# A helical minibinder for ribosomal protein bS20

The target was bS20, a protein of the small ribosomal subunit of *Xanthobacter autotrophicus*. Its binding site ran along helices rich in arginine and lysine, taking in small nonpolar patches and a loop.

Target sequence: MANTPSAKKAVRKIERRTEVNRSRRSRVRTYLRKLEDALTAGDATAATAAFQAAEPEIMRAVTKGVLHKNTASRKVSRLAARVKKLSAA

Starting sequence of the 68-residue, two-helix binder: SELEDALQKAVMSAAELLALTAFYLEEKGIISKKQRKRKIKRIAKAANYLIDIIFDLMEELEEAERSQ

Predicted starting complex, target first:
């Protein structure tokens, strides 16, 4: 087996980087859940506020390379449409 | 979730084995130190891509469960 101390150091570095990225993705998911809850509750004011908070977090995740641009664009578009529909009712 | 955690642990286990293999190849003189460093960077990049895919799959599952 290879030099275990050097290999373990490299693996720990990979693990730390992956954990940071997972935390950033989890943060985005938290914002999305808050928005989804507001939409399900039918609370247009809360949904609008939650969407306004979520959109920049989603875009920041794209900038940091944590989310793919197409994934973010599709999700933002679908959520914006749902917020608009709820607000018009 | 237990599923997301299991998937991420599987990715990290694979990354560890690949890293150990790369260091073994260097130790045996099959690849240079420069080549091993490059392979470690590629392994890290691949692990990040797989974690991103896991995130996408978990979002699809969560969305489906909320809709059903």
């Amino acid at each position: 087996m290879a030099n275990t101390p050097s290999a373990k150091k490299a693996v720990r570095k990979i693990e730390r980087r992956t954990e940071v990225n997972r935390s950033r993705r989890s943060r985005v998911r938290t914002y999305l859940r808050k928005l989804e809850d507001a939409l399900t509750a039918g609370d247009a004011t809360a949904a609008t506020a939650a969407f306004q908070a979520a959109e920049p977090e989603i875009m920041r995740a794209v900038t940091k390379g944590v989310l793919h641009k197409n994934t973010a664009s599709r999700k933002v578009s679908r959520l914006a449409a749902r917020v608009k529909k709820l607000s018009a009712a | 979730s237990e599923l997301e955690d299991a998937l991420q642990k599987a990715v990290m286990s694979a990354a560890e084995l690949l890293a150990l293999t790369a260091f073994y190849l260097e130790e045996k003189g099959i690849i240079s130190k420069k080549q091993r460093k490059r392979k470690i960077k590629r392994i890290a990049k691949a692990a990040n891509y797989l974690i991103d895919i896991i995130f996408d799959l978990m979002e699809e599952l969560e969305e489906a469960e909320r809709s059903q």

All structures and outcomes here were predicted by a model, and none was tested experimentally. Each trial was compared with the reference, meaning the best design so far. Mutations always refer to the binder.

## Trial 1: D5N, E27N, D52K

D5N, E27N and D52K left computed binding about level. Position 52 exchanged a salt bridge with target R25 for contacts with the target loop, at V66, L67 and the G65 backbone. Neither new asparagine made a firm contact.

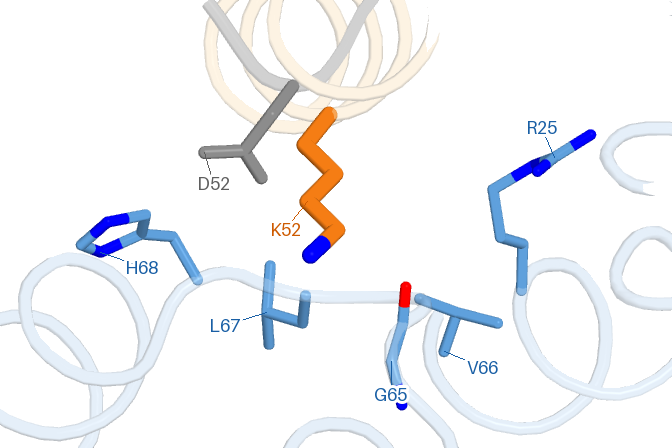
D52K near target R25 and G65 to H68, with the old side chain gray, the new one orange and target residues blue. Dashes in these pictures mark polar contacts in a single prediction; a bond that most other predictions lack is treated as absent in the text.

## Trial 2: E62I

E62I was neutral by the score. A salt bridge to target R33 gave way to packing against target R29, possibly an even trade.

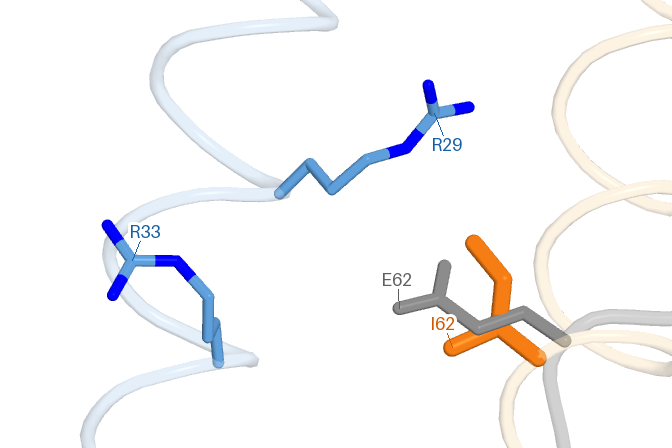
E62I beside target R29 and R33.

## Trial 3: M12E, F55V, E63Q

Together, M12E, F55V and E63Q were predicted to destabilize the complex. The methionine had covered target I14, E15 and T18, the phenylalanine had lain against target R25 and R29, and the glutamate had paired with target R78. The variant could not be placed reliably, so its contacts were unknown.

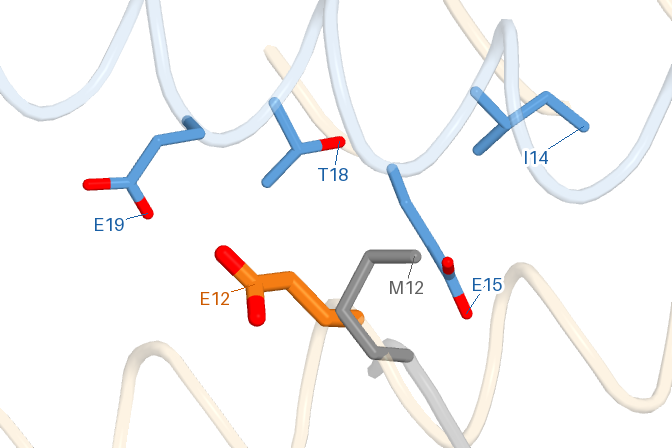
M12E with target I14, E15, T18 and E19.

## Trial 4: L20F, M58V

L20F with M58V made no appreciable difference to the score. The larger ring at 20 reached target M1 and K8 as well as A7, while position 58 made no lasting contact in either form. Binder R66 lost its salt bridge to target E36.

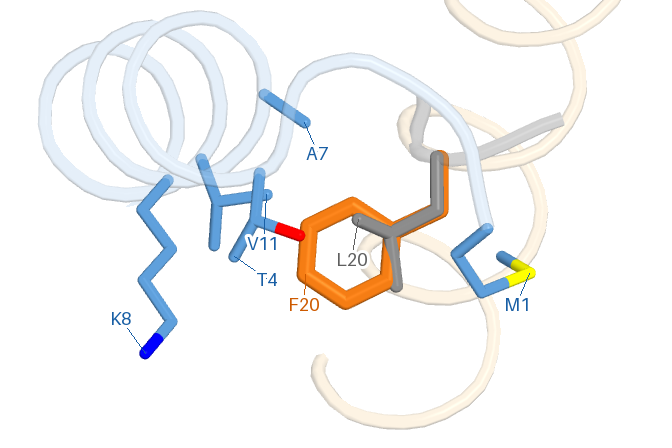
L20F among target M1, A7, K8 and V11.

## Trial 5: E27D, E59D, E60D

Computed binding held steady with E27D, E59D and E60D. Binder D27 only grazed the target, but D59 paired with target K75 and D60 with target R74 and R78. This basic patch apparently accepted shorter acids.

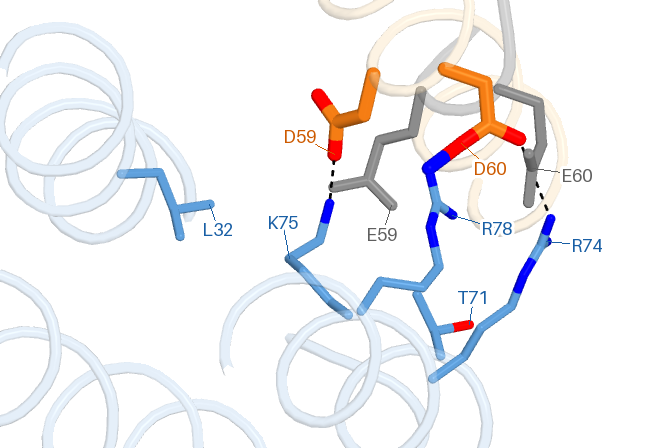
E59D and E60D facing target R74, K75 and R78.

## Trial 6: E16K, A19V, D52E

E16K, A19V and D52E were predicted to stabilize the complex, and this variant replaced the starting design as the reference. Position 16 stayed against target V11, which valine at 19 now engaged more fully than alanine had. Position 52 left target R25 for V66, and binder D56 gained contact with target T71. Better packing may have outweighed the loss of several salt bridges, though no mutation was isolated.

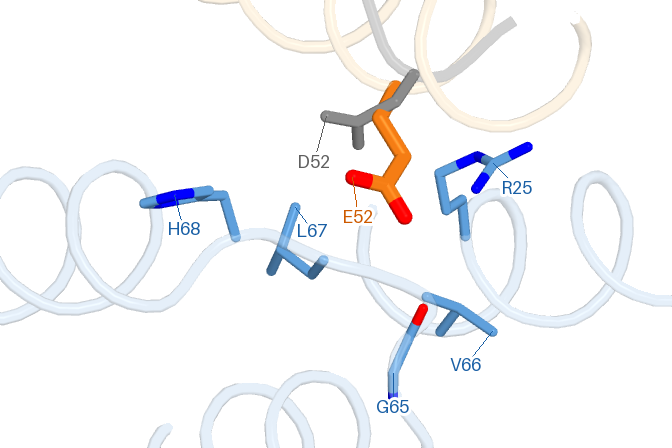
D52E near target R25, V66 and L67.

## Trial 7: F23N, F55D

With F23N and F55D, computed binding went down sharply. One ring had covered target S6, A7 and A10, the other target R25, R29 and L67. No dependable arrangement emerged for the variant, suggesting that small polar groups could not replace both surfaces.

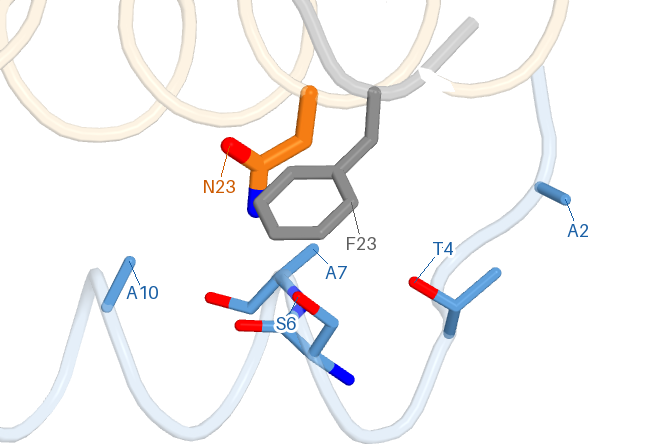
F23N beside target S6, A7 and A10.

## Trial 8: E4V, E52D

The E4V and E52D variant was inferior by the score. Valine could not keep the salt bridge to target R29, and the shorter acid at 52 only skimmed target V66. Binder F55 and D56 also lost their packing with target L67 and T71, respectively.

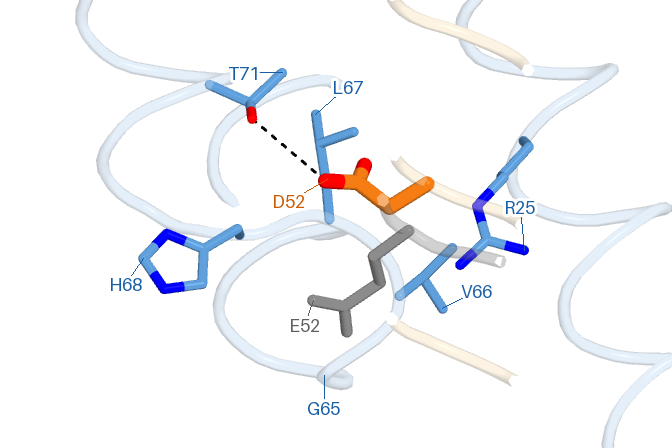
E52D near target R25, V66, L67 and H68.

## Trial 9: F23I

F23I alone was computed to be unfavorable. Isoleucine retained target A7 but lost S6 and A10, and binder V19 came away from target V11. Hydrophobicity seemed insufficient here, since these small target residues probably suit a broad, flat ring.

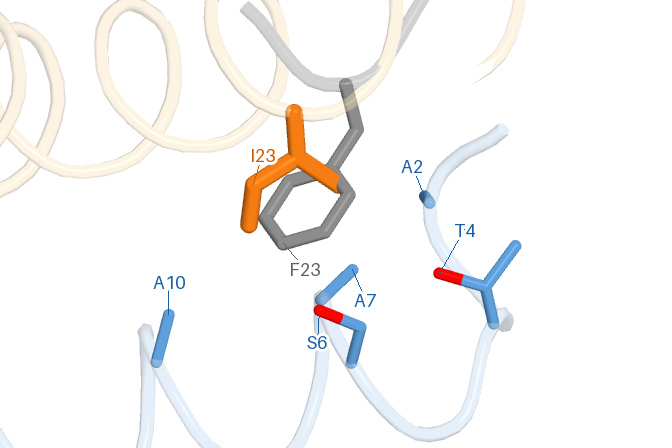
F23I with target S6, A7 and A10.

## Trial 10: I51Q

Computed binding went up with I51Q, which was carried forward. Both side chains only brushed target T18 and R25. Elsewhere, binder L20 gained target V11, while binder I40 and A44 lost packing. The contacts did not explain the improvement.

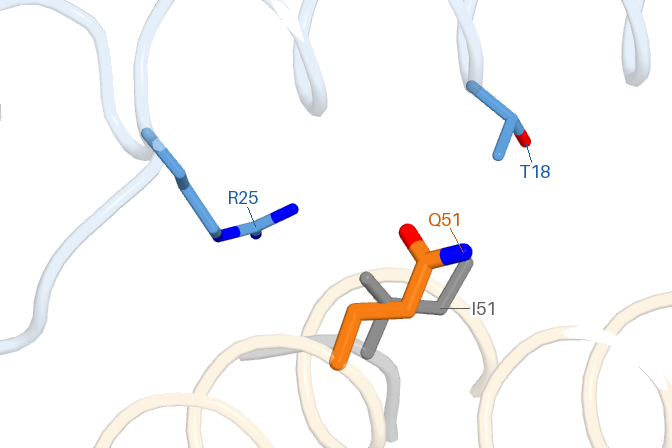
I51Q near target T18 and R25.

## Trial 11: E4L, F55E

E4L and F55E were computed to be unfavorable as a pair. Leucine gave up the salt bridge to target R29. Glutamate at 55 paired with target R25 and R29 but lacked the ring's contact with target L67. The new charge pairs evidently did not make up for the combined losses.

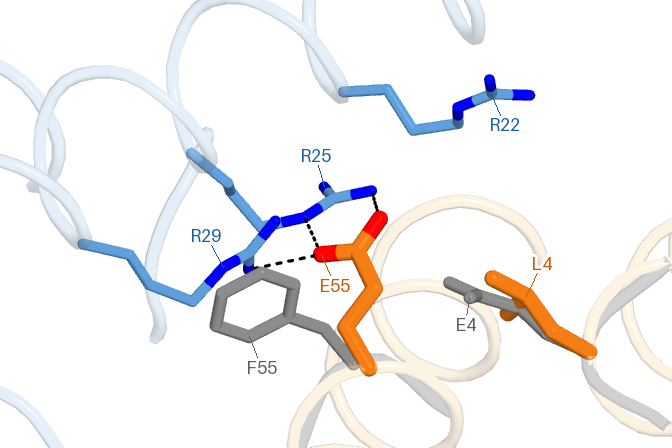
F55E and E4L near target R22, R25 and R29, with the old binder laid onto the new pose.

## Trial 12: A15E, E52M

A15E with E52M was far superior by the score and became the reference. Where alanine had made no steady contact, binder E15 lay against target I14 and formed a salt bridge with target R17. Methionine at 52 kept target V66 and L67 and added H68, plausibly because a flexible, uncharged chain suits this largely nonpolar loop. Binder K16 and V19 also closed onto target I14. The share of each mutation remained unresolved.

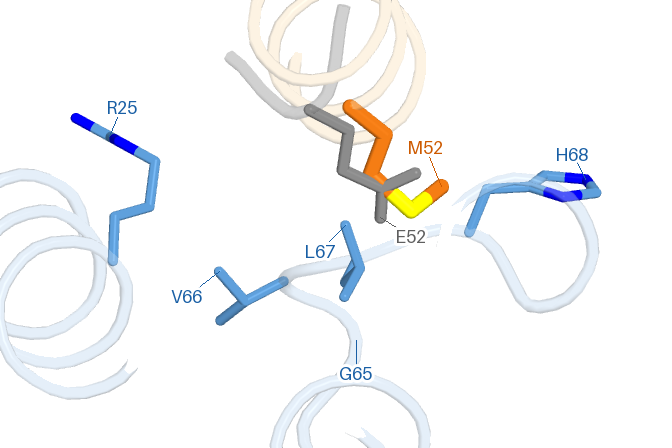
E52M beside target V66, L67 and H68.

## Trial 13: E4Q, T21L, Q51K

E4Q, T21L and Q51K lowered computed binding. At position 4, the salt bridge to target R29 became a hydrogen bond, a possible cost. Position 21 remained marginal, and the lysine gained a hydrogen bond to target T18 without rescuing the set.

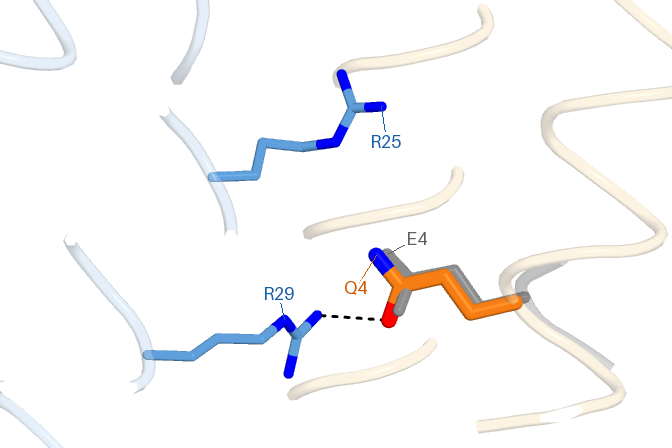
E4Q with target R25 and R29.

## Trial 14: F55D, L57F

F55D and L57F were predicted to destabilize the complex greatly. Aspartate made only glancing contacts where the ring had rested on target R25, R29 and L67, and binder D56 lost its salt bridge to target R74. Position 57 had no steady contact before or after, making the missing ring at 55 the likelier cause.

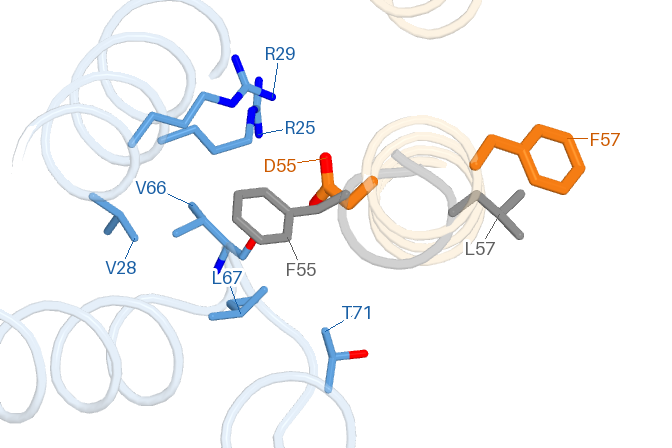
F55D and L57F with target R25, R29, V66 and L67.

## Trial 15: E15L, M52D, R66E

The combination of E15L, M52D and R66E was far inferior by the score. Leucine kept target I14 but forfeited the salt bridge to target R17. Aspartate hydrogen-bonded to target H68 and T71 while abandoning V66 and L67. Binder E66 put a negative charge beside target E36, formerly a salt-bridge partner. Any of these could have contributed.

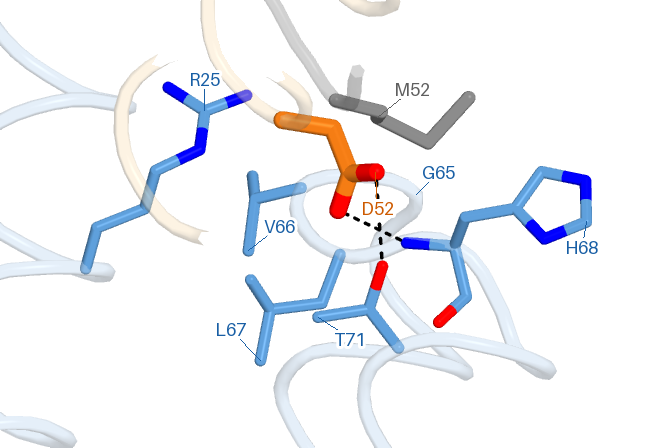
M52D near target V66, L67, H68 and T71.

## Trial 16: E59N

E59N left computed binding essentially unchanged and was not retained. Salt bridges to target R29 and K75 gave way to a hydrogen bond with R29. Extra packing by binder M52 and F55 may have compensated.

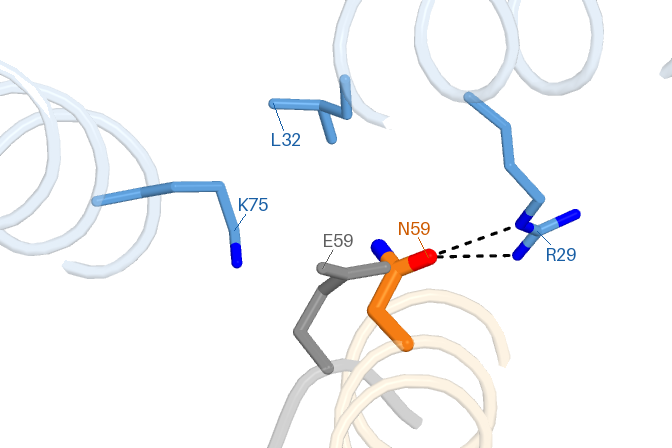
E59N among target R29, L32 and K75.

## Trial 17: E63R, R66K

Computed binding went down with E63R and R66K. Charge reversal at 63 removed salt bridges to target K75 and R78, and binder E60 lost its pairing with target R74. Position 66 shifted from target E36 to D37. A poorer match to the basic patch was a plausible cause.

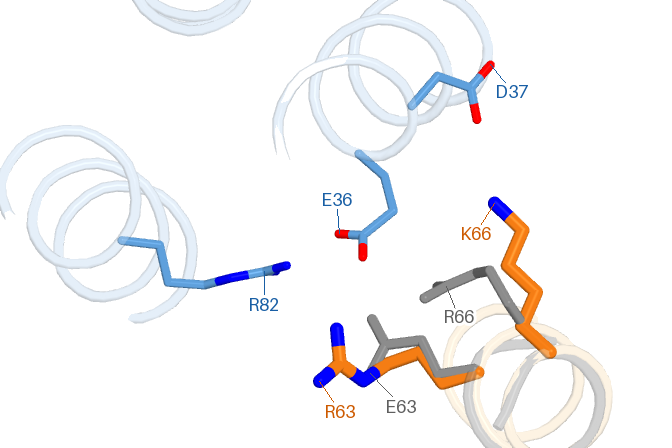
R66K and E63R with target E36, D37 and R82, the old binder laid onto the new pose.

## Trial 18: V19Y, Y24V

V19Y and Y24V were predicted to destabilize the complex. Tyrosine at 19 kept target I14 and added A10, while valine at 24 settled against target M1 and A2, where contact had been faint. These gains offered no clear reason for the decline.

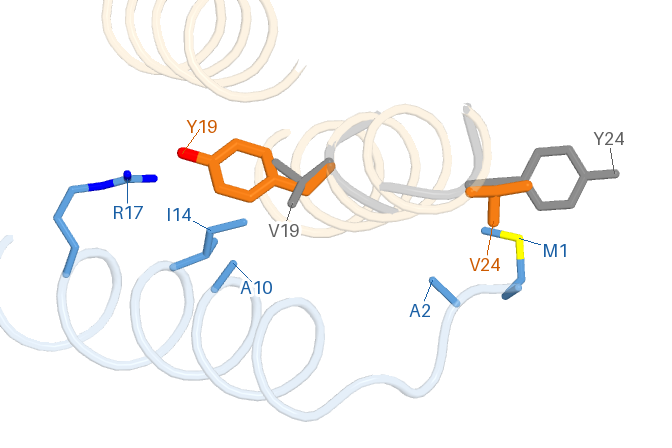
V19Y and Y24V near target M1, A2, A10 and I14.

## Trial 19: E15Q, F23D, E60Q

E15Q, F23D and E60Q were computed to be strongly unfavorable. The glutamines stayed in contact but lost salt bridges, to target R17 from position 15 and to target R74 and R78 from 60. Aspartate at 23, like isoleucine earlier, held only target A7. Lost charge pairing and lost ring coverage probably both mattered.

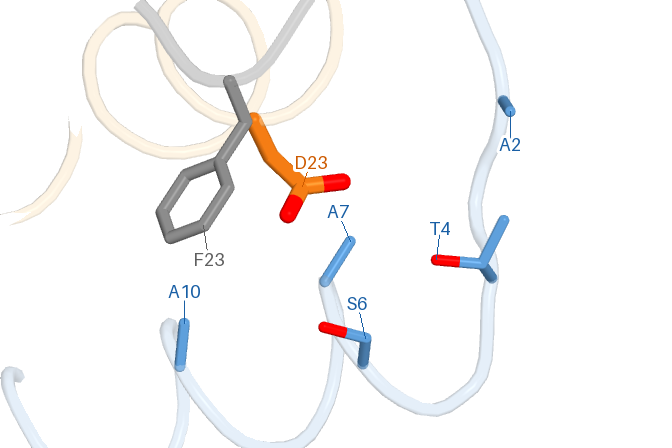
F23D beside target S6, A7 and A10.

## The final design

The trial 12 variant was best overall and far superior to the start by the score. It carried A15E, E16K, A19V, I51Q and D52M.

Final sequence: SELEDALQKAVMSAEKLLVLTAFYLEEKGIISKKQRKRKIKRIAKAANYLQMIIFDLMEELEEAERSQ

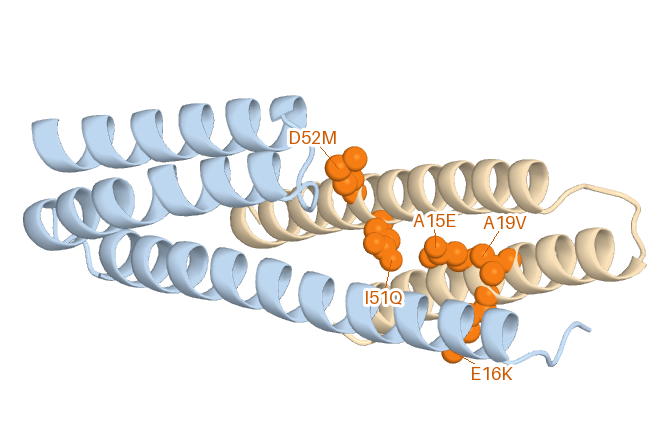
The final complex, with the target pale blue, the binder pale orange and side chains that differ from the start as orange spheres.

## What this target wants

On the binder's first helix, the predictions favored an aromatic ring at 23 over target S6, A7 and A10, the one preference for a ring tested in isolation. Binder M12, K16, V19 and L20 covered the target stretch from V11 to T18, flanked by glutamates at 4 and 15 that paired with target R29 and R17, respectively.

On the second helix, they favored glutamine over isoleucine at 51, methionine at 52 against the target loop, and phenylalanine at 55 across target R25, R29 and L67. Acids at 56, 59, 60 and 63 met target R74, K75 and R78, although 59 tolerated asparagine.

Mostly on the evidence of combined mutations, the predictions argued against replacing either ring, shortening 52 to aspartate, removing the acids at 4 and 15, or reversing the charges at 63 and 66. Even on this basic target, they favored acids placed around the nonpolar contacts over acids put in their place.